How does a small protein hold on to a surface where greasy side chains lie among charged ones? Covering nonpolar groups is generally favorable, but taking water away from a carboxylate has a cost. That was the problem posed by this site on methylated-DNA--protein-cysteine methyltransferase from Bacillaceae, where a glutamate-rich helix, some strand residues and a loop made up the surface to be bound.

The target had this sequence: MRFGRGELDMEKHVVYYESPIGWLQIIGTNEGIERIDVVERGRDQNEKVAEPLMQSLEELEQYFQKKRTSFSMPLKLVGTPFQLRVWEALQTIPYGQTVSYADIAKQIGQPKAVRAVGNAVGNNPITIVVPCHRVVRTGGGLGGYAWGTERKKWLLTHETR

The starting design, a helical minibinder of 64 residues, had this one: SLTAKERVRQFIRDAIVELKQLPREERRAELRRRMKRFREENRGLLSPYDFDMASRVIMRVLDI

In silico complex, binder last:
């Protein structure tokens, strides 16, 4: 079923942005950003760019230029209640700081769910902006990152200023 | 009328769409011409930071 103004708000838009960690594919609607992935190549297929995507481009440029430490673009996160609790907890980790997977488990009130937290962190749909790279192993190991540990290390080093 | 933010976003959006229609080797020169016009038309309304940010975003999206 179609809606006039509502249909325009739900139209998915895609833009590609070349970053220091590779090409970012940014997907969203007028309601907010839904996904940021690292991809092998950018594409020239940006026919429409909704306002949240324009904001994401500006904020990512500022972040990589060290002019921004937090993001204000609207997000549209979709997941299980558990995933949403984890991803919202990730958003509380300040720029330049790290926490452990166990810390996140405690923060969401499920201190024994460390393995499930790791899975949710790895399924983060919006890299960088939802800062899954700021979650590390107890004892100093990086842990995983959906886009590779080299990129995770790069982001953490970028944030140490 | 339009805020500074809205002016920058509209310029970026138009540039991304329109410069893609050019051969890649022509895009940087055309961006330079558009930036000159954009600066002239928005003197006193936008800062050097706004112009630099707009240019950099367009280059990152278009890989130029």
């Amino acid at each position: 079923m179609r809606f006039g103004r509502g249909e325009l708000d739900m139209e998915k838009h895609v833009v590609y942005y070349e970053s220091p960690i590779g090409w970012l594919q940014i997907i969203g609607t007028n309601e907010g950003i839904e996904r940021i992935d690292v991809v092998e190549r950018g594409r020239d297929q940006n026919e429409k760019v909704a306002e949240p995507l324009m904001q994401s481009l500006e904020e990512l440029e500022q972040y990589f230029q060290k002019k921004r430490t937090s993001f204000s673009m609207p997000l549209k996160l979709v997941g299980t209640p558990f995933q949403l609790r984890v991803w919202e907890a990730l958003q509380t980790i300040p720029y330049g700081q790290t926490v452990s997977y166990a810390d996140i488990a405690k923060q969401i009130g499920q201190p024994k769910a460390v393995r499930a937290v790791g899975n949710a962190v790895g399924n983060n749909p919006i890299t960088i902006v939802v800062p899954c790279h700021r979650v590390v192993r107890t004892g100093g190991g990086l842990g995983g990152y959906a886009w590779g540990t080299e990129r995770k290390k790069w982001l953490l080093t970028h944030e140490t200023r | 009328s339009l805020t500074a933010k809205e002016r920058v976003r509209q310029f970026i959006r138009d540039a991304i769409v329109e410069l893609k229609q050019l051969p890649r080797e022509e895009r940087r020169a055309e961006l330079r011409r558009r930036m000159k016009r954009f600066r002239e038309e928005n003197r006193g309304l936008l800062s050097p930071y706004d112009f630099d940010m707009a240019s950099r975003v367009i280059m990152r999206v278009l890989d130029i």

All the structures and binding effects here were computed, and it would take experiments to confirm them. Each step was made on the working design, meaning the best one so far, and compared with it.

The first step changed the binder's methionine 53 to leucine, and binding was predicted to strengthen greatly. From the binder's third helix, Met53 had rested against the target's Glu58, whereas Leu53 lay against the target's Glu61 and Gln62. Leucine is branched and less flexible than methionine, so it may have fitted the carbon stems of those side chains while giving up less freedom. This variant became the working design.

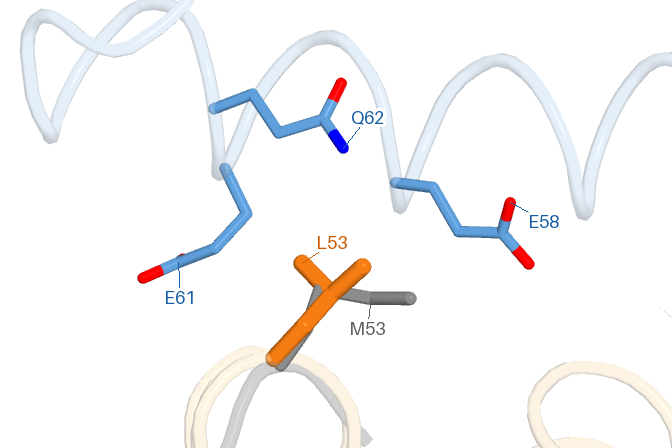
Methionine 53 to leucine, with the old side chain in gray, the new one in orange, and the target's Glu58, Glu61 and Gln62 in blue. Here and below, any dashes link polar atoms that lie close in one sampled model; the text counts only contacts that most of the models share.

Changing arginine 27 to glutamate pushed predicted binding downward. Arg27, in the binder's second helix, had formed a salt bridge with the target's Asp44, and the glutamate found no lasting partner. Reversing the charge presumably removed a useful attraction, and the arginine stayed.

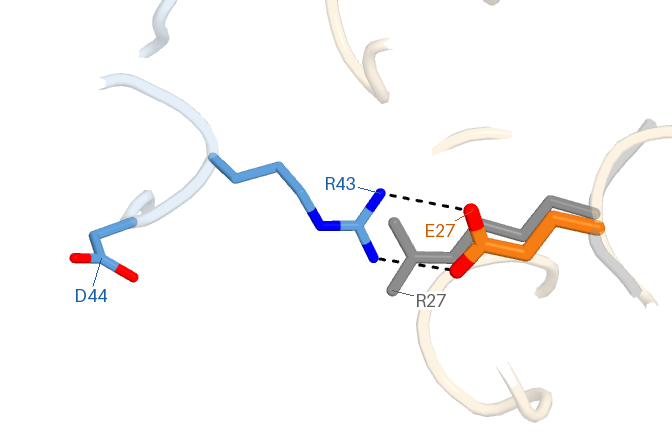
Arginine 27 to glutamate, with the target's Arg43 and Asp44.

With valine 57 to serine and aspartate 63 to alanine together, the binder's modeled hold loosened sharply. Its Val57 had touched the target's Leu57 and Glu61, while its Asp63, in a loop, had sat by the target's Glu18 and Trp23. The variant could not be placed reliably on the target. Losing nonpolar contact at 57 was a plausible cause, but this step could not separate the two substitutions, and neither was kept.

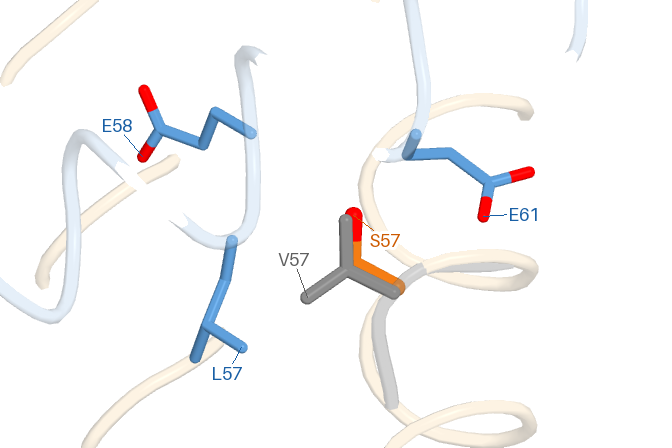
Valine 57 to serine, laid onto the earlier design's pose, with the target's Leu57, Glu58 and Glu61.

After arginine 13 to alanine, estimated binding was much reduced. From the binder's first helix, Arg13 had paired with the target's Glu51, hydrogen-bonded to the backbone of its Val49 and leaned on its Met54. Alanine kept only the Met54 contact, suggesting that the arginine's polar tip supplied much of its value.

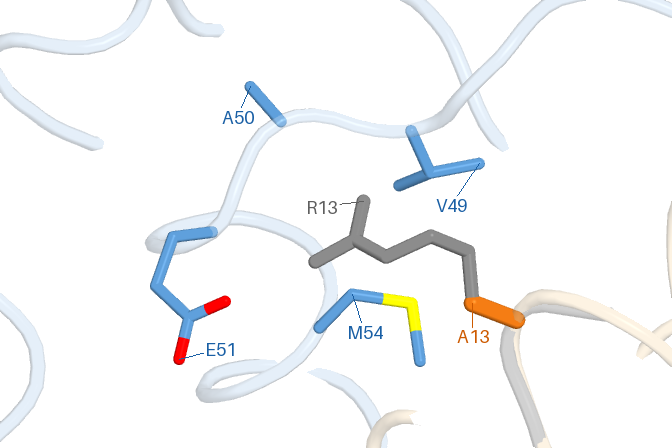
Arginine 13 to alanine, with the target's Val49, Ala50, Glu51 and Met54.

The modeled complex suggested that arginine 13 to proline loosened binding relative to the working design. Proline touched the target's Lys48 and Met54 but, like alanine, made none of the polar links. Elsewhere, the binder's Asp14 gained a salt bridge to that same lysine, which may have softened the loss, even though proline tends to strain a helix. Arg13 was retained.

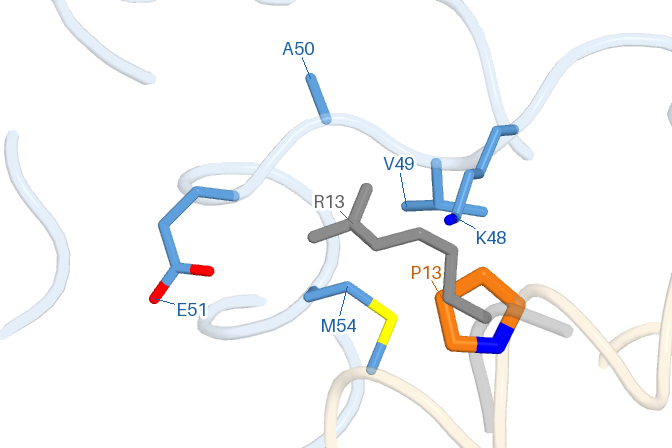
Arginine 13 to proline, with the target's Lys48, Val49, Ala50, Glu51 and Met54.

When the next step changed arginine 9 to asparagine, binding was expected to weaken greatly. The binder's Arg9 had reached from the first helix across the target's Met54, Gln55 and Glu58, forming salt bridges with both Glu51 and Glu58. No dependable complex emerged for the variant. Short and neutral, asparagine probably could not serve those two carboxylates.

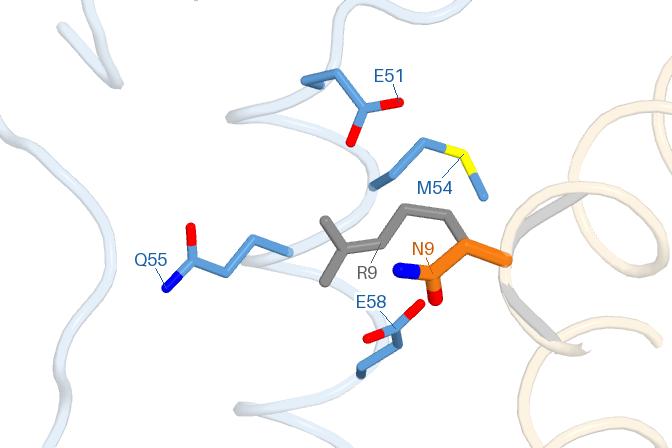
Arginine 9 to asparagine, overlaid on the earlier pose, with the target's Glu51, Met54, Gln55 and Glu58.

Together, glutamine 21 to lysine and arginine 27 to asparagine drove computed binding steeply downward. The binder's Gln21, in the first helix, had no regular contact with the target, while its Arg27 had paired with the target's Asp44. Asparagine could not supply that charge, but with the variant's placement uncertain, neither substitution could be singled out.

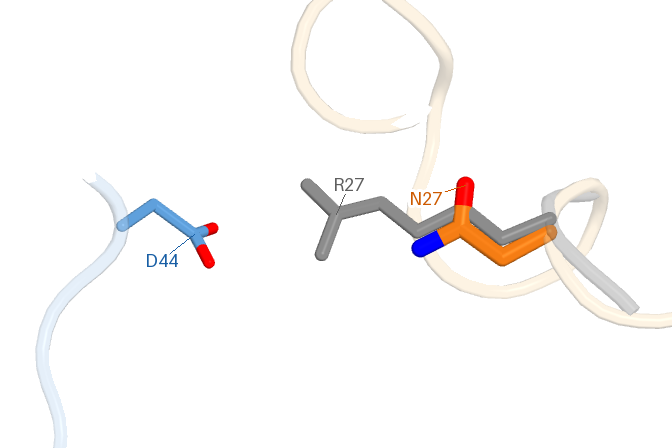
Arginine 27 to asparagine, overlaid on the earlier pose, with the target's Asp44.

With arginine 60 to valine, the predicted grip became far looser. Arg60, in the binder's third helix, had tied strand and helix regions of the target together: it lay against Tyr17, shared a backbone-to-backbone hydrogen bond with Glu18 and formed a salt bridge with Glu61. The variant had no convincing bound arrangement, perhaps because valine lacks both the reach and the charge.

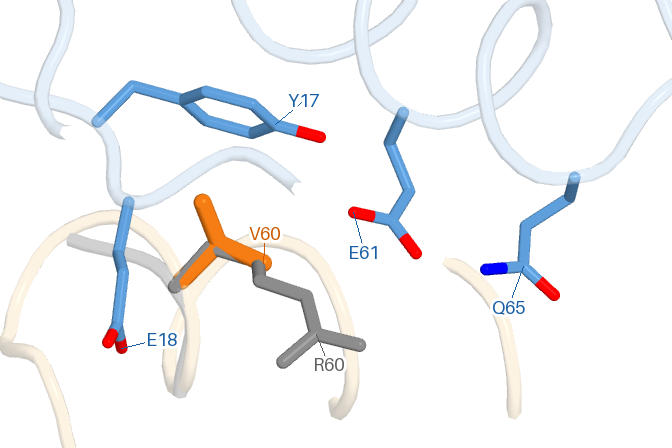
Arginine 60 to valine, overlaid on the earlier pose, with the target's Tyr17, Glu18, Glu61 and Gln65.

Binding after valine 61 to methionine was, by prediction, about the same. At this position in the binder's third helix, both side chains nestled against the target's Val15 and Leu57. The methionine's backbone added a hydrogen bond to the target's Gln45, and the binder's Val17 met the target's Glu47. The patch seemed to tolerate a longer nonpolar group, but the extra contacts brought no clear gain, so valine stayed.

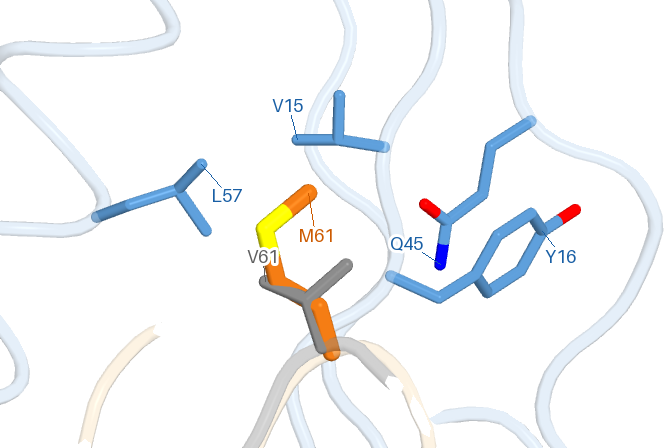
Valine 61 to methionine, with the target's Val15, Tyr16, Gln45 and Leu57.

Modeling indicated that valine 57 to threonine left binding far weaker than in the working design. Threonine has nearly the shape of valine, with a hydroxyl in place of one methyl, yet the variant could not be positioned with any certainty. The likely reason was that a polar group sat poorly where valine had covered the target's Leu57 and Glu61, a reading that also fitted the earlier serine variant.

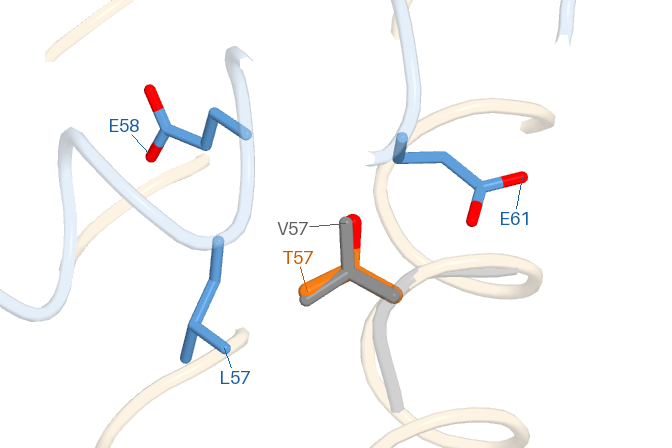
Valine 57 to threonine, overlaid on the earlier pose, with the target's Leu57, Glu58 and Glu61.

When arginine 56 to glutamine was applied, the interaction was predicted to weaken markedly. The binder's Arg56 had stretched from the third helix along the target's Glu61 and Gln65, and the variant gave no trustworthy complex. Although no salt bridge was at stake, a long, positive side chain may have suited this acidic neighborhood.

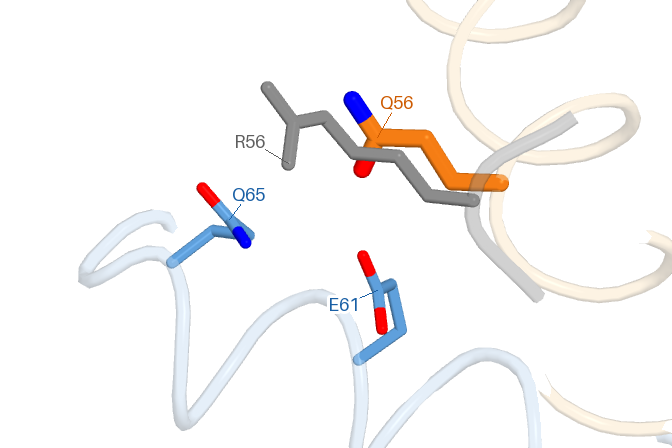
Arginine 56 to glutamine, with the target's Glu61 and Gln65.

Changing arginine 9 to valine sent expected binding far lower. The variant's position on the target was unresolved. Valine might in principle touch the target's Met54, but it could not pair with its Glu51 and Glu58. Taken with asparagine, this suggested that neither a polar nor a greasy short side chain could stand in for arginine.

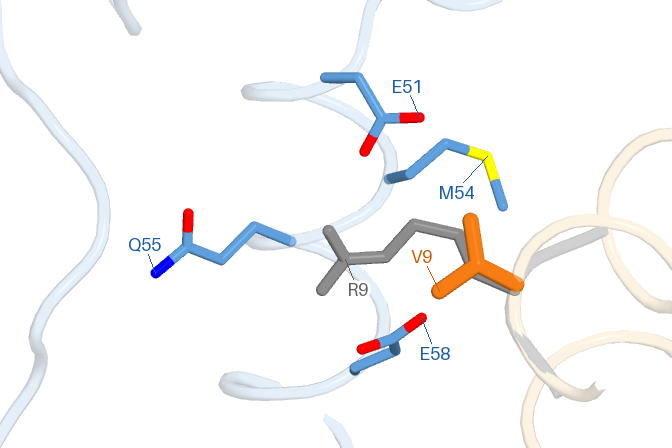
Arginine 9 to valine, overlaid on the earlier pose, with the target's Glu51, Met54, Gln55 and Glu58.

With arginine 60 to histidine, the computed hold slackened greatly. Histidine preserved the contact with the target's Tyr17 and the backbone bond to its Glu18. However, the salt bridge to the target's Glu61 became a hydrogen bond, and the binder's Val61 lost touch with the target's Val15. Histidine is shorter and mostly uncharged, which may explain why a similar-looking interface fared so much worse.

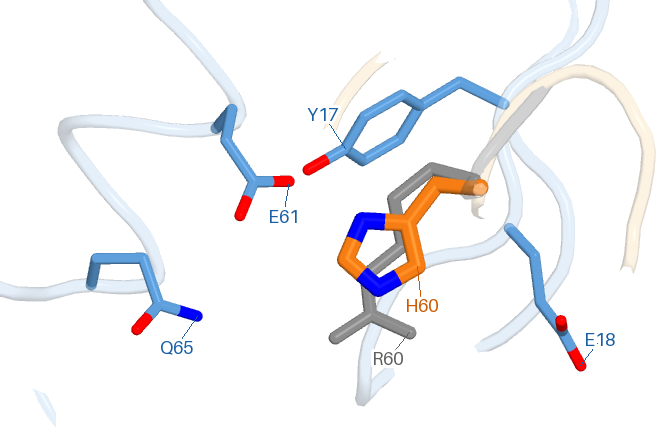
Arginine 60 to histidine, with the target's Tyr17, Glu18, Glu61 and Gln65.

After tyrosine 49 to tryptophan combined with arginine 60 to histidine, predicted binding was heavily reduced. The binder's Tyr49, in the third helix, had hydrogen-bonded to the target's Gln62 and rested on its Lys67. No reliable structure showed what tryptophan did there. Since the histidine alone had already been very costly, the most one could say was that tryptophan did not rescue it.

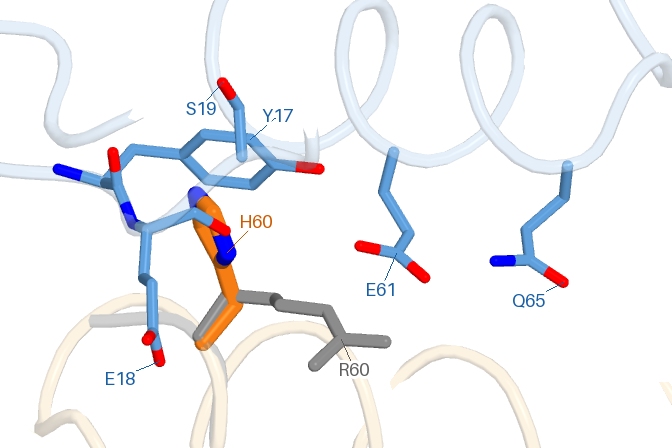
Arginine 60 to histidine, overlaid on the earlier pose, with the target's Tyr17, Glu18, Ser19, Glu61 and Gln65.

The modeling suggested that valine 61 to glutamate loosened binding severely. No credible placement was found, plausibly because a carboxylate would have to shed water against the target's nonpolar Val15 and Leu57. Set beside the methionine result, this implied that nonpolar character mattered more here than exact shape.

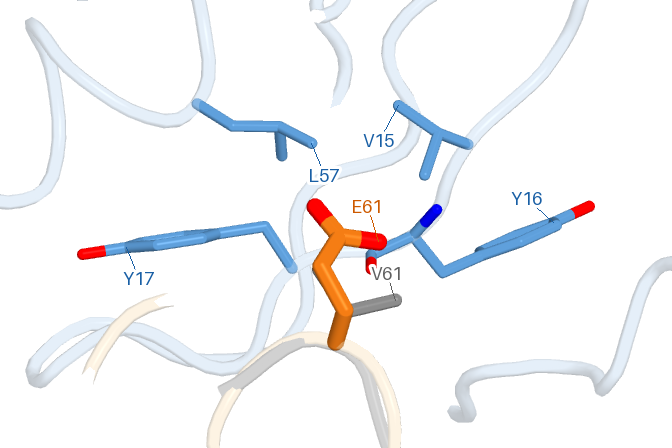
Valine 61 to glutamate, overlaid on the earlier pose, with the target's Val15, Tyr16, Tyr17 and Leu57.

When lysine 20 to alanine and tyrosine 49 to glutamate were applied together, binding was predicted to strengthen. In the working design, Lys20 of the first helix had touched the target's Gln45 and hydrogen-bonded to its backbone; alanine sat against the target's Asp44 instead. The binder's Glu49 gave up the tyrosine's contacts and made no stable ones of its own.

Elsewhere, the binder's Ile16 reached the target's Gln45, and the binder's Asp52 formed a salt bridge with the target's Lys67. Neighbors thus appeared to take over the vacated partners, though neither substitution could be credited alone. Both joined Leu53 in the working design.

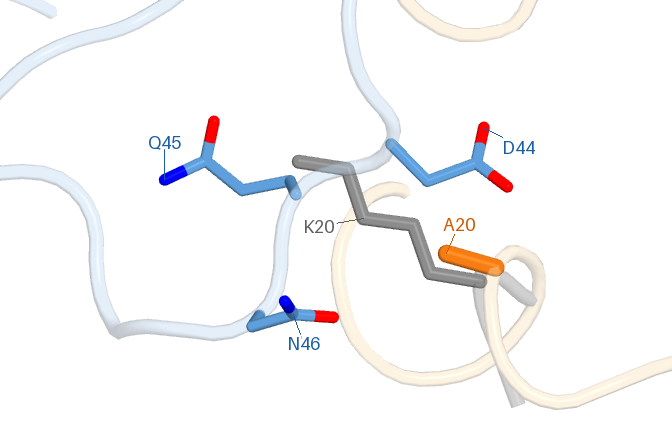
Lysine 20 to alanine, with the target's Asp44, Gln45 and Asn46.

Changing aspartate 63 to glycine pushed modeled binding strongly upward. The binder's Asp63 had lain against the target's Trp23, but with its negative charge close to the target's Glu18. Glycine only grazed those two residues, and the binder's Val17 gained contact with the target's Glu47. Relief of charge repulsion probably outweighed the lost packing, and a more flexible loop may have helped too. The glycine was carried forward.

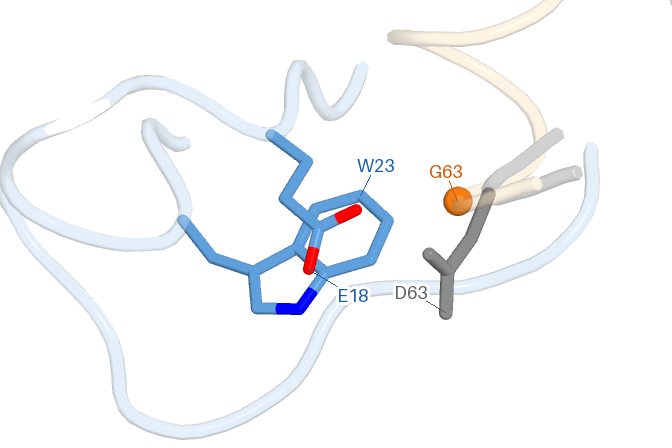
Aspartate 63 to glycine, with the target's Glu18 and Trp23.

With arginine 56 to tyrosine, the expected hold on the target loosened a great deal. Arginine had still been lying along the target's Glu61 and Gln65, while the variant had no well-defined way of binding. As with glutamine, the positive charge was gone, and aromatic bulk apparently did not make up for it.

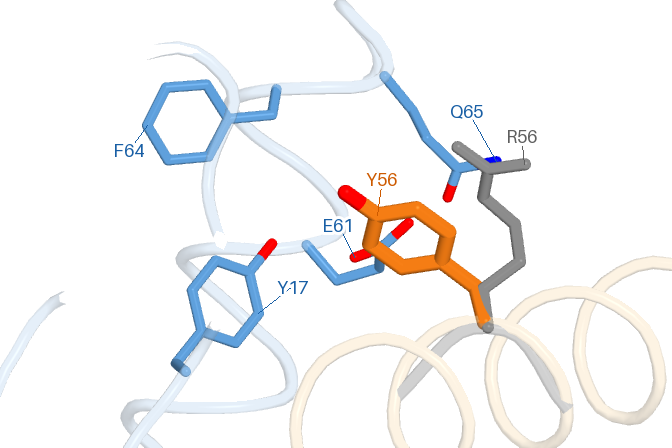
Arginine 56 to tyrosine, overlaid on the earlier pose, with the target's Tyr17, Glu61, Phe64 and Gln65.

Changing arginine 60 to tryptophan pulled predicted binding sharply down. A ring might seem a good partner for the target's Tyr17, but no secure complex was obtained. Like valine and histidine, tryptophan offered no replacement for the salt bridge to the target's Glu61, the simplest explanation for all three results. The arginine was kept.

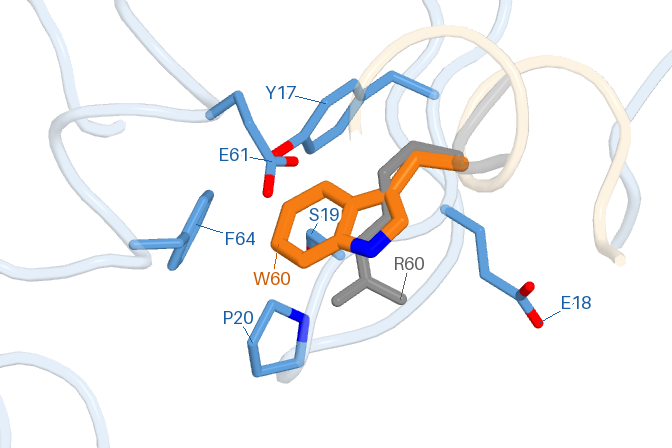
Arginine 60 to tryptophan, overlaid on the earlier pose, with the target's Tyr17, Glu18, Ser19, Pro20, Glu61 and Phe64.

The best design overall therefore carried methionine 53 to leucine, lysine 20 to alanine, tyrosine 49 to glutamate and aspartate 63 to glycine. It was predicted to bind far better than the start, and its interface was modeled with confidence.

Its sequence was: SLTAKERVRQFIRDAIVELAQLPREERRAELRRRMKRFREENRGLLSPEDFDLASRVIMRVLGI

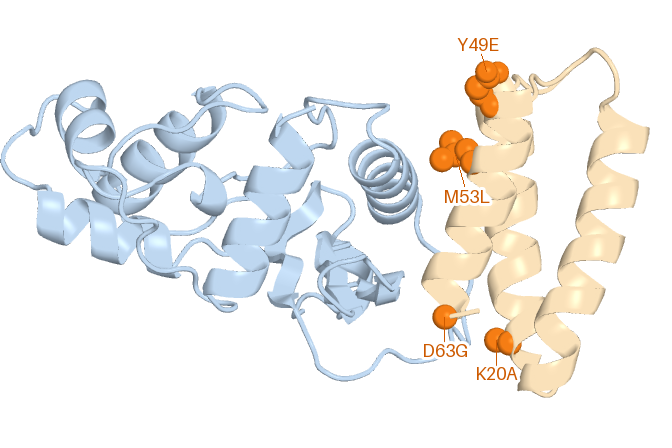
The whole final complex, with the target in pale blue, the binder in pale orange and the side chains that differ from the start as orange spheres.

So what did this target want from a binder? The predictions favored long, positive side chains facing its acids: binder Arg9 for the target's Glu51 and Glu58, Arg13 for its Glu51 and the backbone of its Val49, Arg27 for its Asp44, and Arg56 and Arg60 around its Glu61. Among these charges they favored nonpolar packing, with binder Leu53 against the target's helix, binder Val57 on the target's Leu57, and valine or methionine at binder position 61 over the target's Val15 and Leu57.

At the margins, the predictions preferred glycine at binder position 63 and, as a pair, alanine at 20 with glutamate at 49. They argued against trading away any of those five arginines, putting polar groups at binder positions 57 or 61, and setting a negative charge beside the target's Glu18 or Asp44.